# Fitting a helical minibinder to a fungal carbohydrate-binding module

How can a small helical protein grip a surface where tryptophan and proline rings lie among acidic and hydroxyl-bearing side chains? It has to cover the nonpolar patches while leaving the polar groups with partners or access to water. The target posing this problem is a carbohydrate-binding module family 13 protein from Moniliophthora roreri.

Target sequence: MAPEAGKTYHIINLKTGNALDLADDGRVTGYELHGGENQRWRVEHDGNHFTLQTDKGPYLSRWSEDEGTPVVGSNDSCYWDIWPDRNNGSVFRLYVPGAPTPMNIDLSDHGNPANGTPVTLWTEWEGEHQAWKFEEC

Starting binder sequence: QPPKTVEEKIAILKKINALLKKYAKKYGIELPEILQGDEVDPAEPYVMIFFSMKVFYENIDKFTPEEQQQLKALMKEFFR

Predicted structure:
């Protein structure tokens, strides 16, 4: 189901089953699902421009739009465009708005299942490690 | 293409940190403790690369475009 404003989700990597996780030091990684505040993401949006905010407070953010840079937590809000995967409408991709090439979030190292694997920005391709399930929690 | 080995990631990370230390000295940038040692051989390279990138992006306006491109290329290669 597409993410709805005002609802909170676990955001689960299609390839590994790991959750989008905000670490205490500001890293956003893949981590085994445990349901803590740092894995609960409240969605708000205006049209296709979404913010995702952990119950701990920080937003899903980025320092840069460059390929290979980390996705991070930040106290300042940051917009993402969320679209269903072209080949699987039940999962979603999170894009940098207005990027000249489709730049989306990526569980790095080709979706390494190890806890703490960084989530980075990468040009979209068919890899399932760039696709995410939104599970209301 | 197969994922990089830990050894390959560490080799790239050593190049990143050598350049970052060089530029930090050049521009008077203070490095966090995790980056102050000469060793790049942690049990988990992902934490070290994160703090290297944090220093880089927090200070990006101090680097020349050439220095920025050198570091960005290596950081991209680390995650390729």
């Amino acid at each position: 189901m597409a993410p709805e404003a005002g609802k909170t989700y676990h955001i689960i990597n299609l390839k590994t089953g790991n959750a989008l996780d905000l670490a205490d030091d500001g890293r956003v990684t893949g981590y085994e699902l445990h349901g803590g505040e740092n894995q609960r993401w409240r969605v708000e949006h205006d049209g296709n421009h979404f913010t995702l905010q952990t119950d701990k407070g920080p937003y899903l953010s980025r320092w840069s739009e460059d390929e290979g840079t980390p996705v991070v937590g930040s106290n300042d809000s940051c917009y993402w465009d969320i679209w269903p995967d072209r080949n699987n409408g039940s999962v979603f991709r999170l894009y940098v708005p207005g990027a000249p090439t489709p730049m989306n979030i990526d569980l790095s190292d080709h979706g390494n299942p190890a806890n703490g694997t960084p989530v980075t920005l990468w040009t979209e391709w068919e890899g399932e490690h760039q696709a995410w399930k939104f599970e209301e929690c | 293409q197969p994922p990089k080995t830990v050894e390959e990631k560490i080799a790239i990370l050593k190049k990143i940190n050598a350049l970052l230390k060089k530029y930090a000295k050049k521009y008077g940038i203070e490095l966090p403790e995790i980056l102050q040692g000469d060793e790049v051989d942690p049990a988990e390279p992902y934490v070290m690369i994160f703090f290297s990138m944090k220093v880089f992006y927090e200070n990006i306006d101090k680097f020349t475009p050439e220095e920025q491109q050198q570091l960005k290329a290596l950081m991209k290669e680390f995650f390729r």

All structures and binding effects here are computed, not measured, and may be mistaken. Each mutant is built on the current lead, initially the starting binder, and compared with it. Changes always refer to binder residues.

## 1. Y57I+K72Y

Y57, on the binder's second helix, rests against the target's W63, S64 and T69 and hydrogen-bonds to D66. K72, on the third helix, forms a salt bridge with that aspartate. Predicted binding falls far below the current lead's, and the mutant is dropped. No reliable bound structure emerges. Altering both partners of D66 may be too much, but this pair cannot apportion the blame.

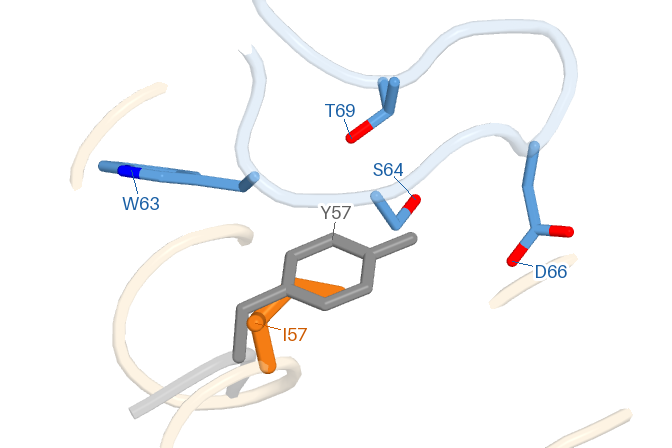
Y57I is shown beside target W63, S64, D66 and T69, with the old side chain gray, the new one orange and target residues blue. Here and below, any dashes link polar atoms that lie close in one sampled model; the discussion ignores those that don't recur across predictions.

## 2. K72Y

Here only the lysine paired with target D66 changes. The mutant is predicted to engage the target about as strongly as the current lead, which stays. Y72 lies against D66 and hydrogen-bonds to the backbone of target E67, perhaps offsetting the lost salt bridge. This points to Y57I as the likely problem in mutant 1.

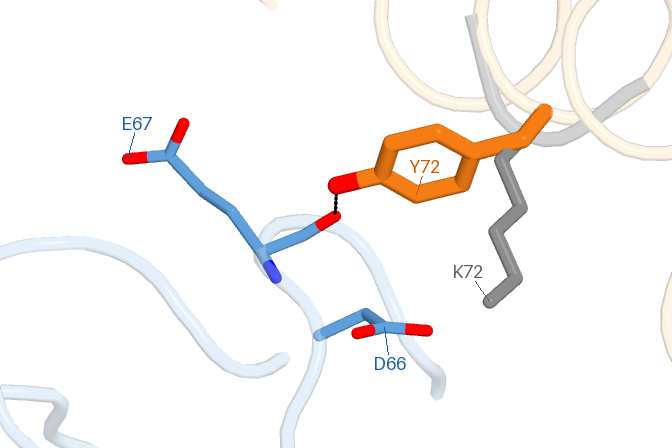
K72Y is shown with target D66 and E67.

## 3. K54Y

K54, on the second helix, leans on target W63. The computed verdict is looser binding, so the lysine stays. Y54 still meets W63, while binder F50 loses touch with target G26. A rigid ring may fit here less easily than a flexible lysine.

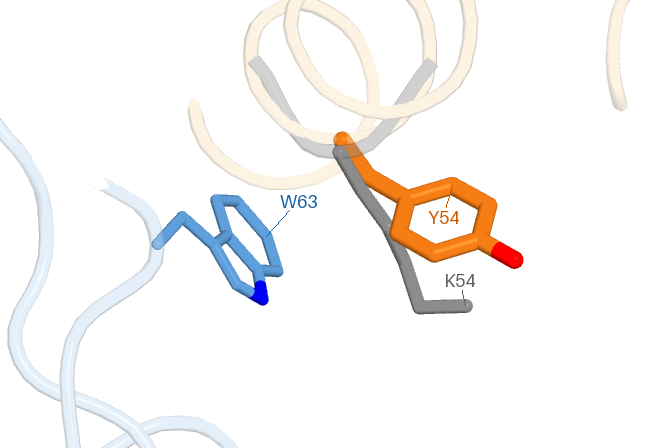
K54Y is shown with target W63.

## 4. F50A

F50, also on the second helix, nestles among the target's G26, R27, W63, P70 and V72. Think of F50A as a major predicted downgrade, and one that is discarded. The mutant has no dependable docked position, probably because a methyl group cannot fill the space the ring occupied.

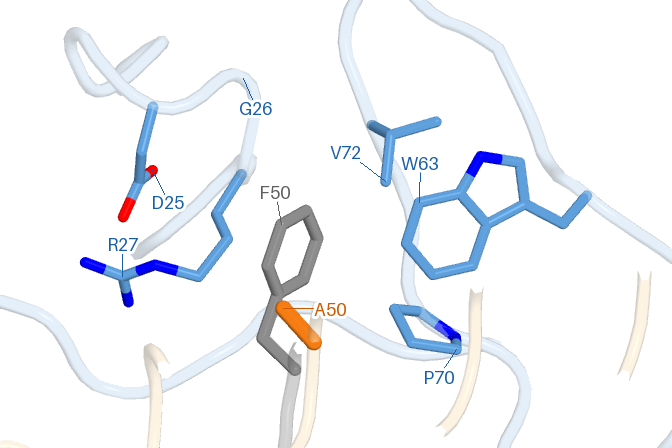
F50A is shown among target D25, G26, R27, W63, P70 and V72.

## 5. P45R

P45, on the second helix, has no lasting contact with the target. The predicted result is a gain in binding, and P45R becomes the current lead. R45 makes no lasting contact either, so contacts do not explain the gain. Added positive charge near an acidic surface is one possibility.

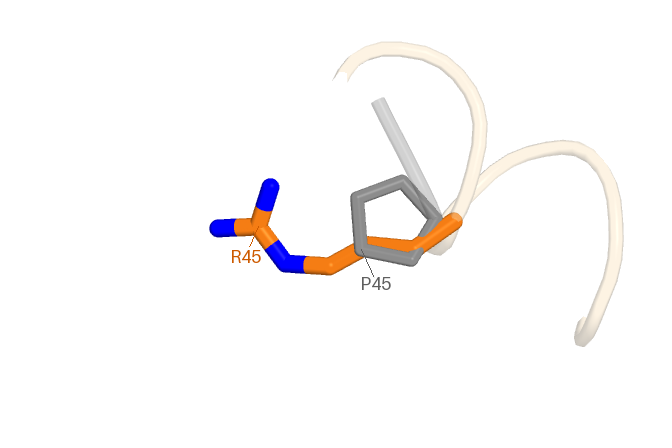
P45R is shown with no target residue close enough to draw.

## 6. F51Y+Y57F

F51, on the second helix, grazes target D25, while Y57 now hydrogen-bonds to both S64 and D66. In the model, this mutant holds the target about as well as the current lead and does not replace it. Y51 gains a hydrogen bond to D25. F57 keeps its packing against W63, S64 and T69 but loses its hydrogen bonds. The two effects may cancel, though neither is isolated.

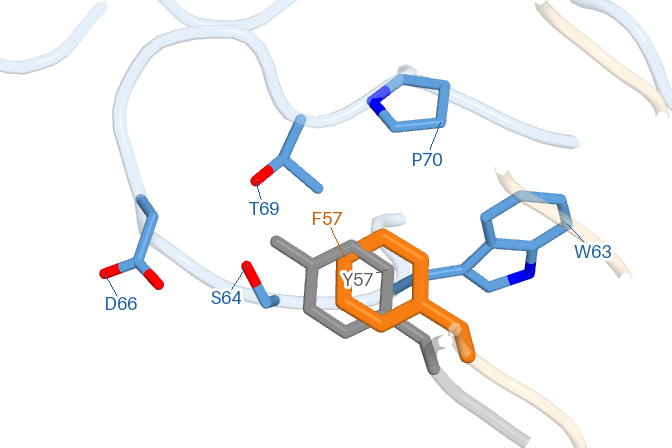
Y57F is shown with target W63, S64, D66, T69 and P70.

## 7. Y46S

Y46, on the second helix, covers target T117 and P118 and hydrogen-bonds to D109. Binding is expected to be far looser, so Y46 is retained. S46 touches only P118. Serine has a hydroxyl too, but apparently lacks the reach and surface to use it here.

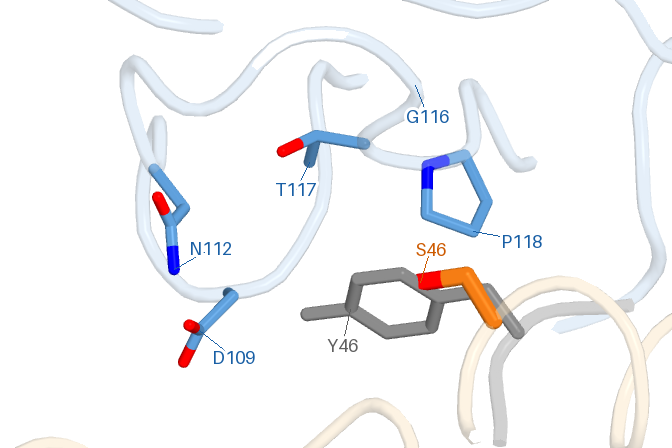
Y46S is shown near target D109, N112, T117 and P118.

## 8. Y57F+R80A

Y57 again gives up the hydroxyl that bonds to target S64 and D66, and the binder's terminal R80, which brushes W122, is shortened. Count this pair as a predicted downgrade, not carried forward. A80 sits against W122, while F57 keeps W63 and S64 but loses T69. Unlike mutant 6, this one has no new bond to D25 to compensate, although R80A may also contribute.

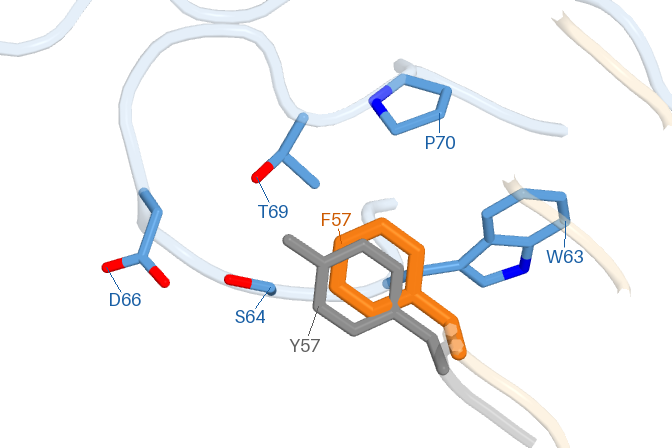
Y57F is shown beside target W63, S64, D66, T69 and P70.

## 9. Y57L

This change replaces the ring spanning target W63, S64 and T69 with a branched aliphatic group. The calculation shows a large loss of binding, and the current lead stands. L57 reaches only W63, suggesting that hydrophobicity alone cannot replace the tyrosine's flat face and polar tip.

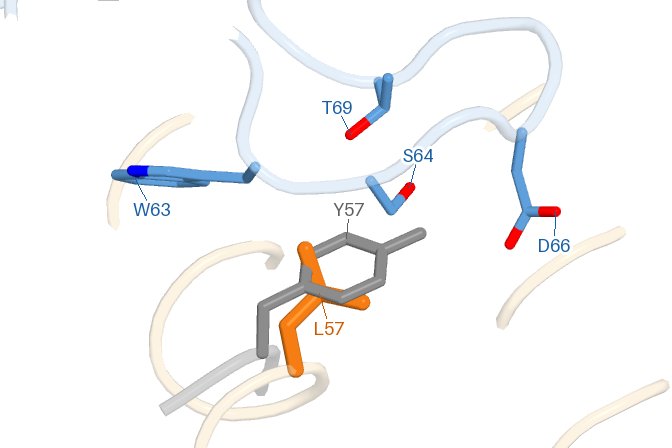
Y57L is shown with target W63, S64, D66 and T69.

## 10. Y46A

Alanine replaces the tyrosine that links target D109, T117 and P118. The mutant is predicted to engage the target far less strongly and is set aside. Like serine, A46 keeps only P118, which supports the need for a large side chain here.

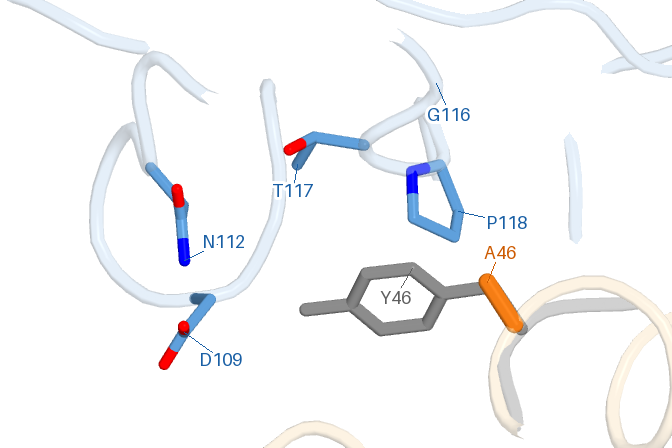
Y46A is shown near target D109, N112, T117 and P118.

## 11. F50A

The ring lying against target W63, P70 and V72 is removed again, now with R45 present. The computed verdict is much looser binding, so F50 stays. Once more no credible complex forms, so R45 evidently cannot make up for the missing ring.

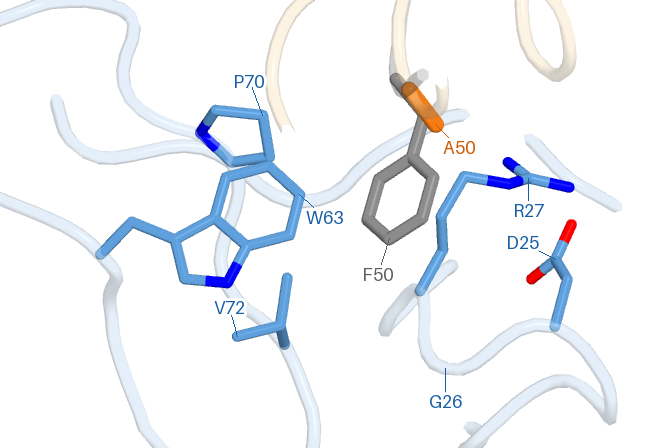
F50A is shown with target D25, G26, R27, W63, P70 and V72.

## 12. K9R+F50E

K9, on the first helix, forms a salt bridge with target D109, and F50 fills the patch beside W63. Treat this pair as a severe predicted downgrade, also discarded. No bound arrangement can be trusted. A carboxylate on a largely nonpolar patch is the likelier cause, given F50A, but K9R is not tested alone.

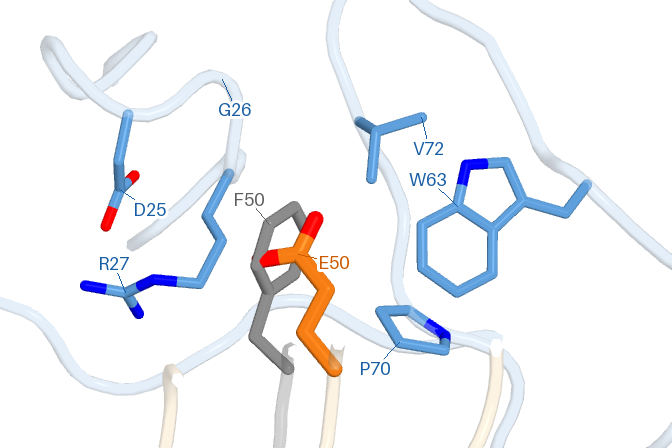
F50E is shown among target D25, G26, R27, W63, P70 and V72.

## 13. Y57W

A larger ring replaces the tyrosine bonded to target S64 and D66. The predicted result is a loss of binding, leaving the current lead in place. W57 contacts W63 and S64 but misses T69 and makes neither hydrogen bond. The penalty is milder than leucine's, consistent with an aromatic face doing part of the job.

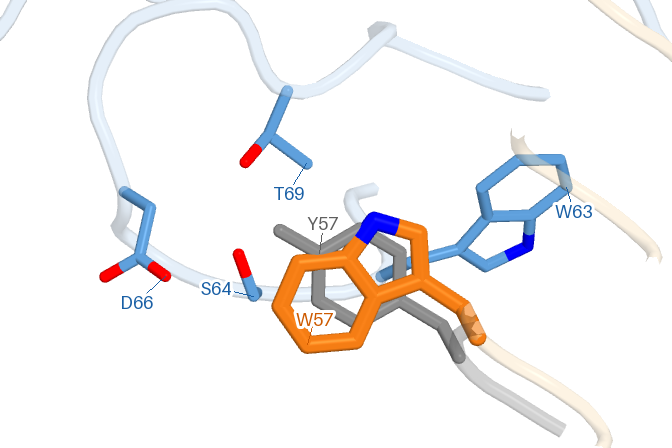
Y57W is shown with target W63, S64, D66 and T69.

## 14. I16T+I60K

Neither I16, on the first helix, nor I60, on the second, touches the target consistently. The mutant is predicted to bind more strongly and becomes the current lead, keeping R45. T16 remains out of contact, K60 just reaches target D66, and binder Y46 gains a hydrogen bond to N112. Lysine near the acidic loop may help, but neither change can be credited separately.

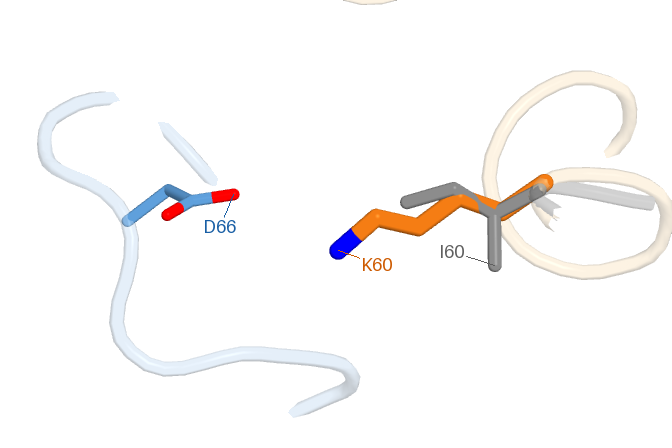
I60K is shown with target D66.

## 15. Y57V+K72E

Both changes affect partners of target D66, the hydrogen-bonding Y57 and the salt-bridging K72. Binding is expected to be far looser, and neither change is kept. V57 touches only W63, and E72 puts a negative charge beside D66. Lost packing and repulsion plausibly both contribute.

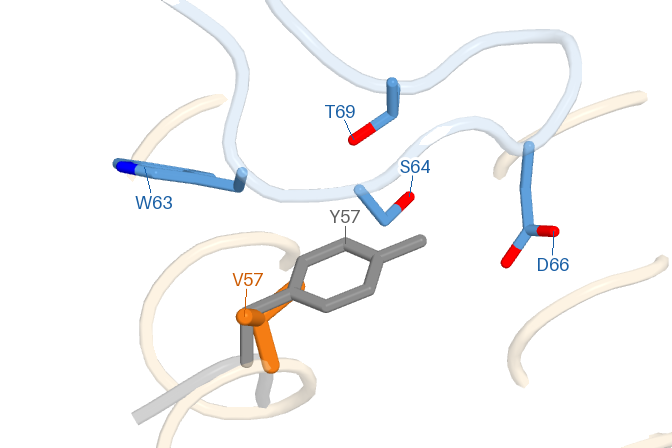
Y57V is shown with target W63, S64, D66 and T69.

## 16. P3R+F79G

P3, in the binder's opening loop, rests on target D109 and H110. F79, on the third helix, covers S108, P118, T120 and W122. Think of this pair as a predicted downgrade, and the current lead remains. R3 only skims H110, and G79 only skims W122. Both positions lose packing, so either could be responsible.

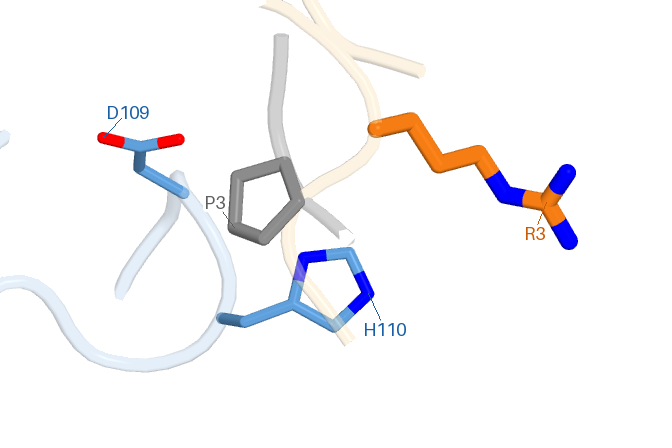
P3R is shown with target D109 and H110.

## 17. M53Y

M53, on the second helix, contacts only target P70 in the current lead. Computed binding improves, and M53Y joins the current lead. Y53 spreads across W63, G68, T69 and P70 and hydrogen-bonds to the backbone of G68. The ring likely covers more of this loop while its hydroxyl finds a polar partner.

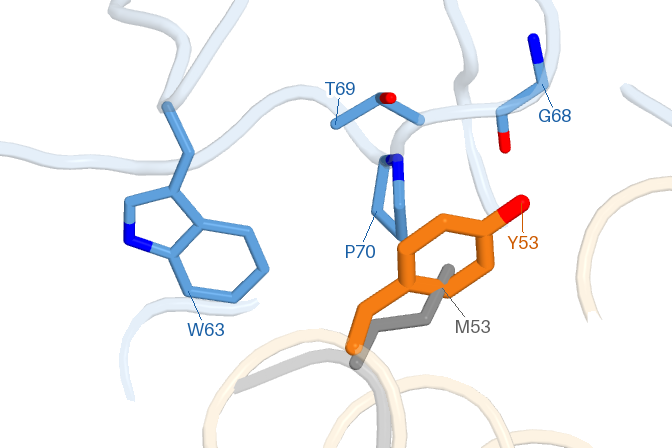
M53Y is shown with target W63, G68, T69 and P70.

## 18. Y57L

With Y53 alongside, Y57 packs against target W63, S64 and T69 and hydrogen-bonds to S64, D66 and T69. The leucine mutant is predicted to engage the target far more weakly and is not adopted. L57 again keeps only W63, and binder Y53 loses its hold on G68. The neighboring tyrosine apparently cannot stand in for Y57.

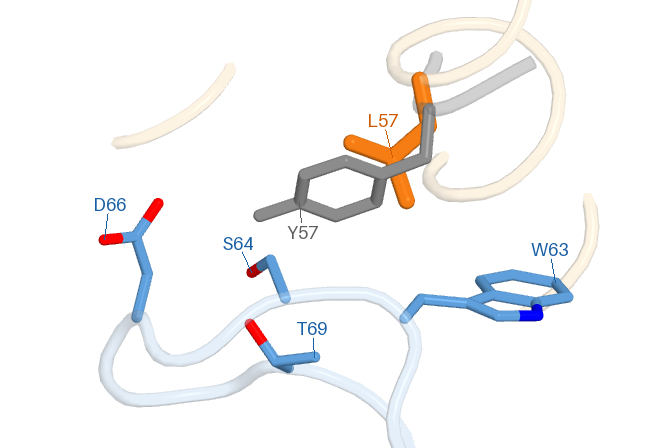
Y57L is shown beside target W63, S64, D66 and T69.

## The resulting design

The best design is I16T+P45R+M53Y+I60K. It is predicted to bind far better than the starting binder, with a confidently modelled interface.

Final sequence: QPPKTVEEKIAILKKTNALLKKYAKKYGIELPEILQGDEVDPAERYVMIFFSYKVFYENKDKFTPEEQQQLKALMKEFFR

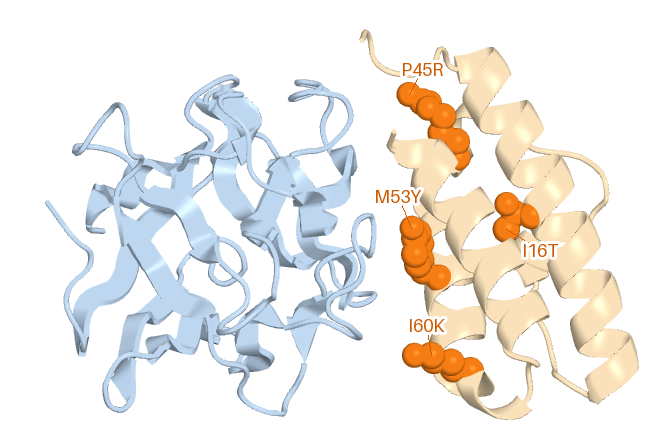
The final complex shows the target in pale blue, the binder in pale orange and the side chains changed from the start as orange spheres.

## What this target wants

The predictions favor aromatic side chains along the binder's second helix. F50 fills the patch around target W63, P70 and V72, while Y46 covers T117 and P118 and bonds to D109 and N112. Y53 and Y57 pair ring packing with hydrogen bonds to the target loop running from S64 to T69.

Around this core, the models pair binder K9, K72 and K76 with target D109, D66 and E67, although position 72 also accepts tyrosine. They prefer lysine to tyrosine at 54, and support keeping P3 and F79, which are only changed together. R45 and the T16 and K60 pair are favored for less clear reasons.

The predictions argue against small residues at 46 or 50, and against aliphatic residues or tryptophan at 57. Acidic residues at 50 or 72 also look unfavorable, though each appears only alongside another change.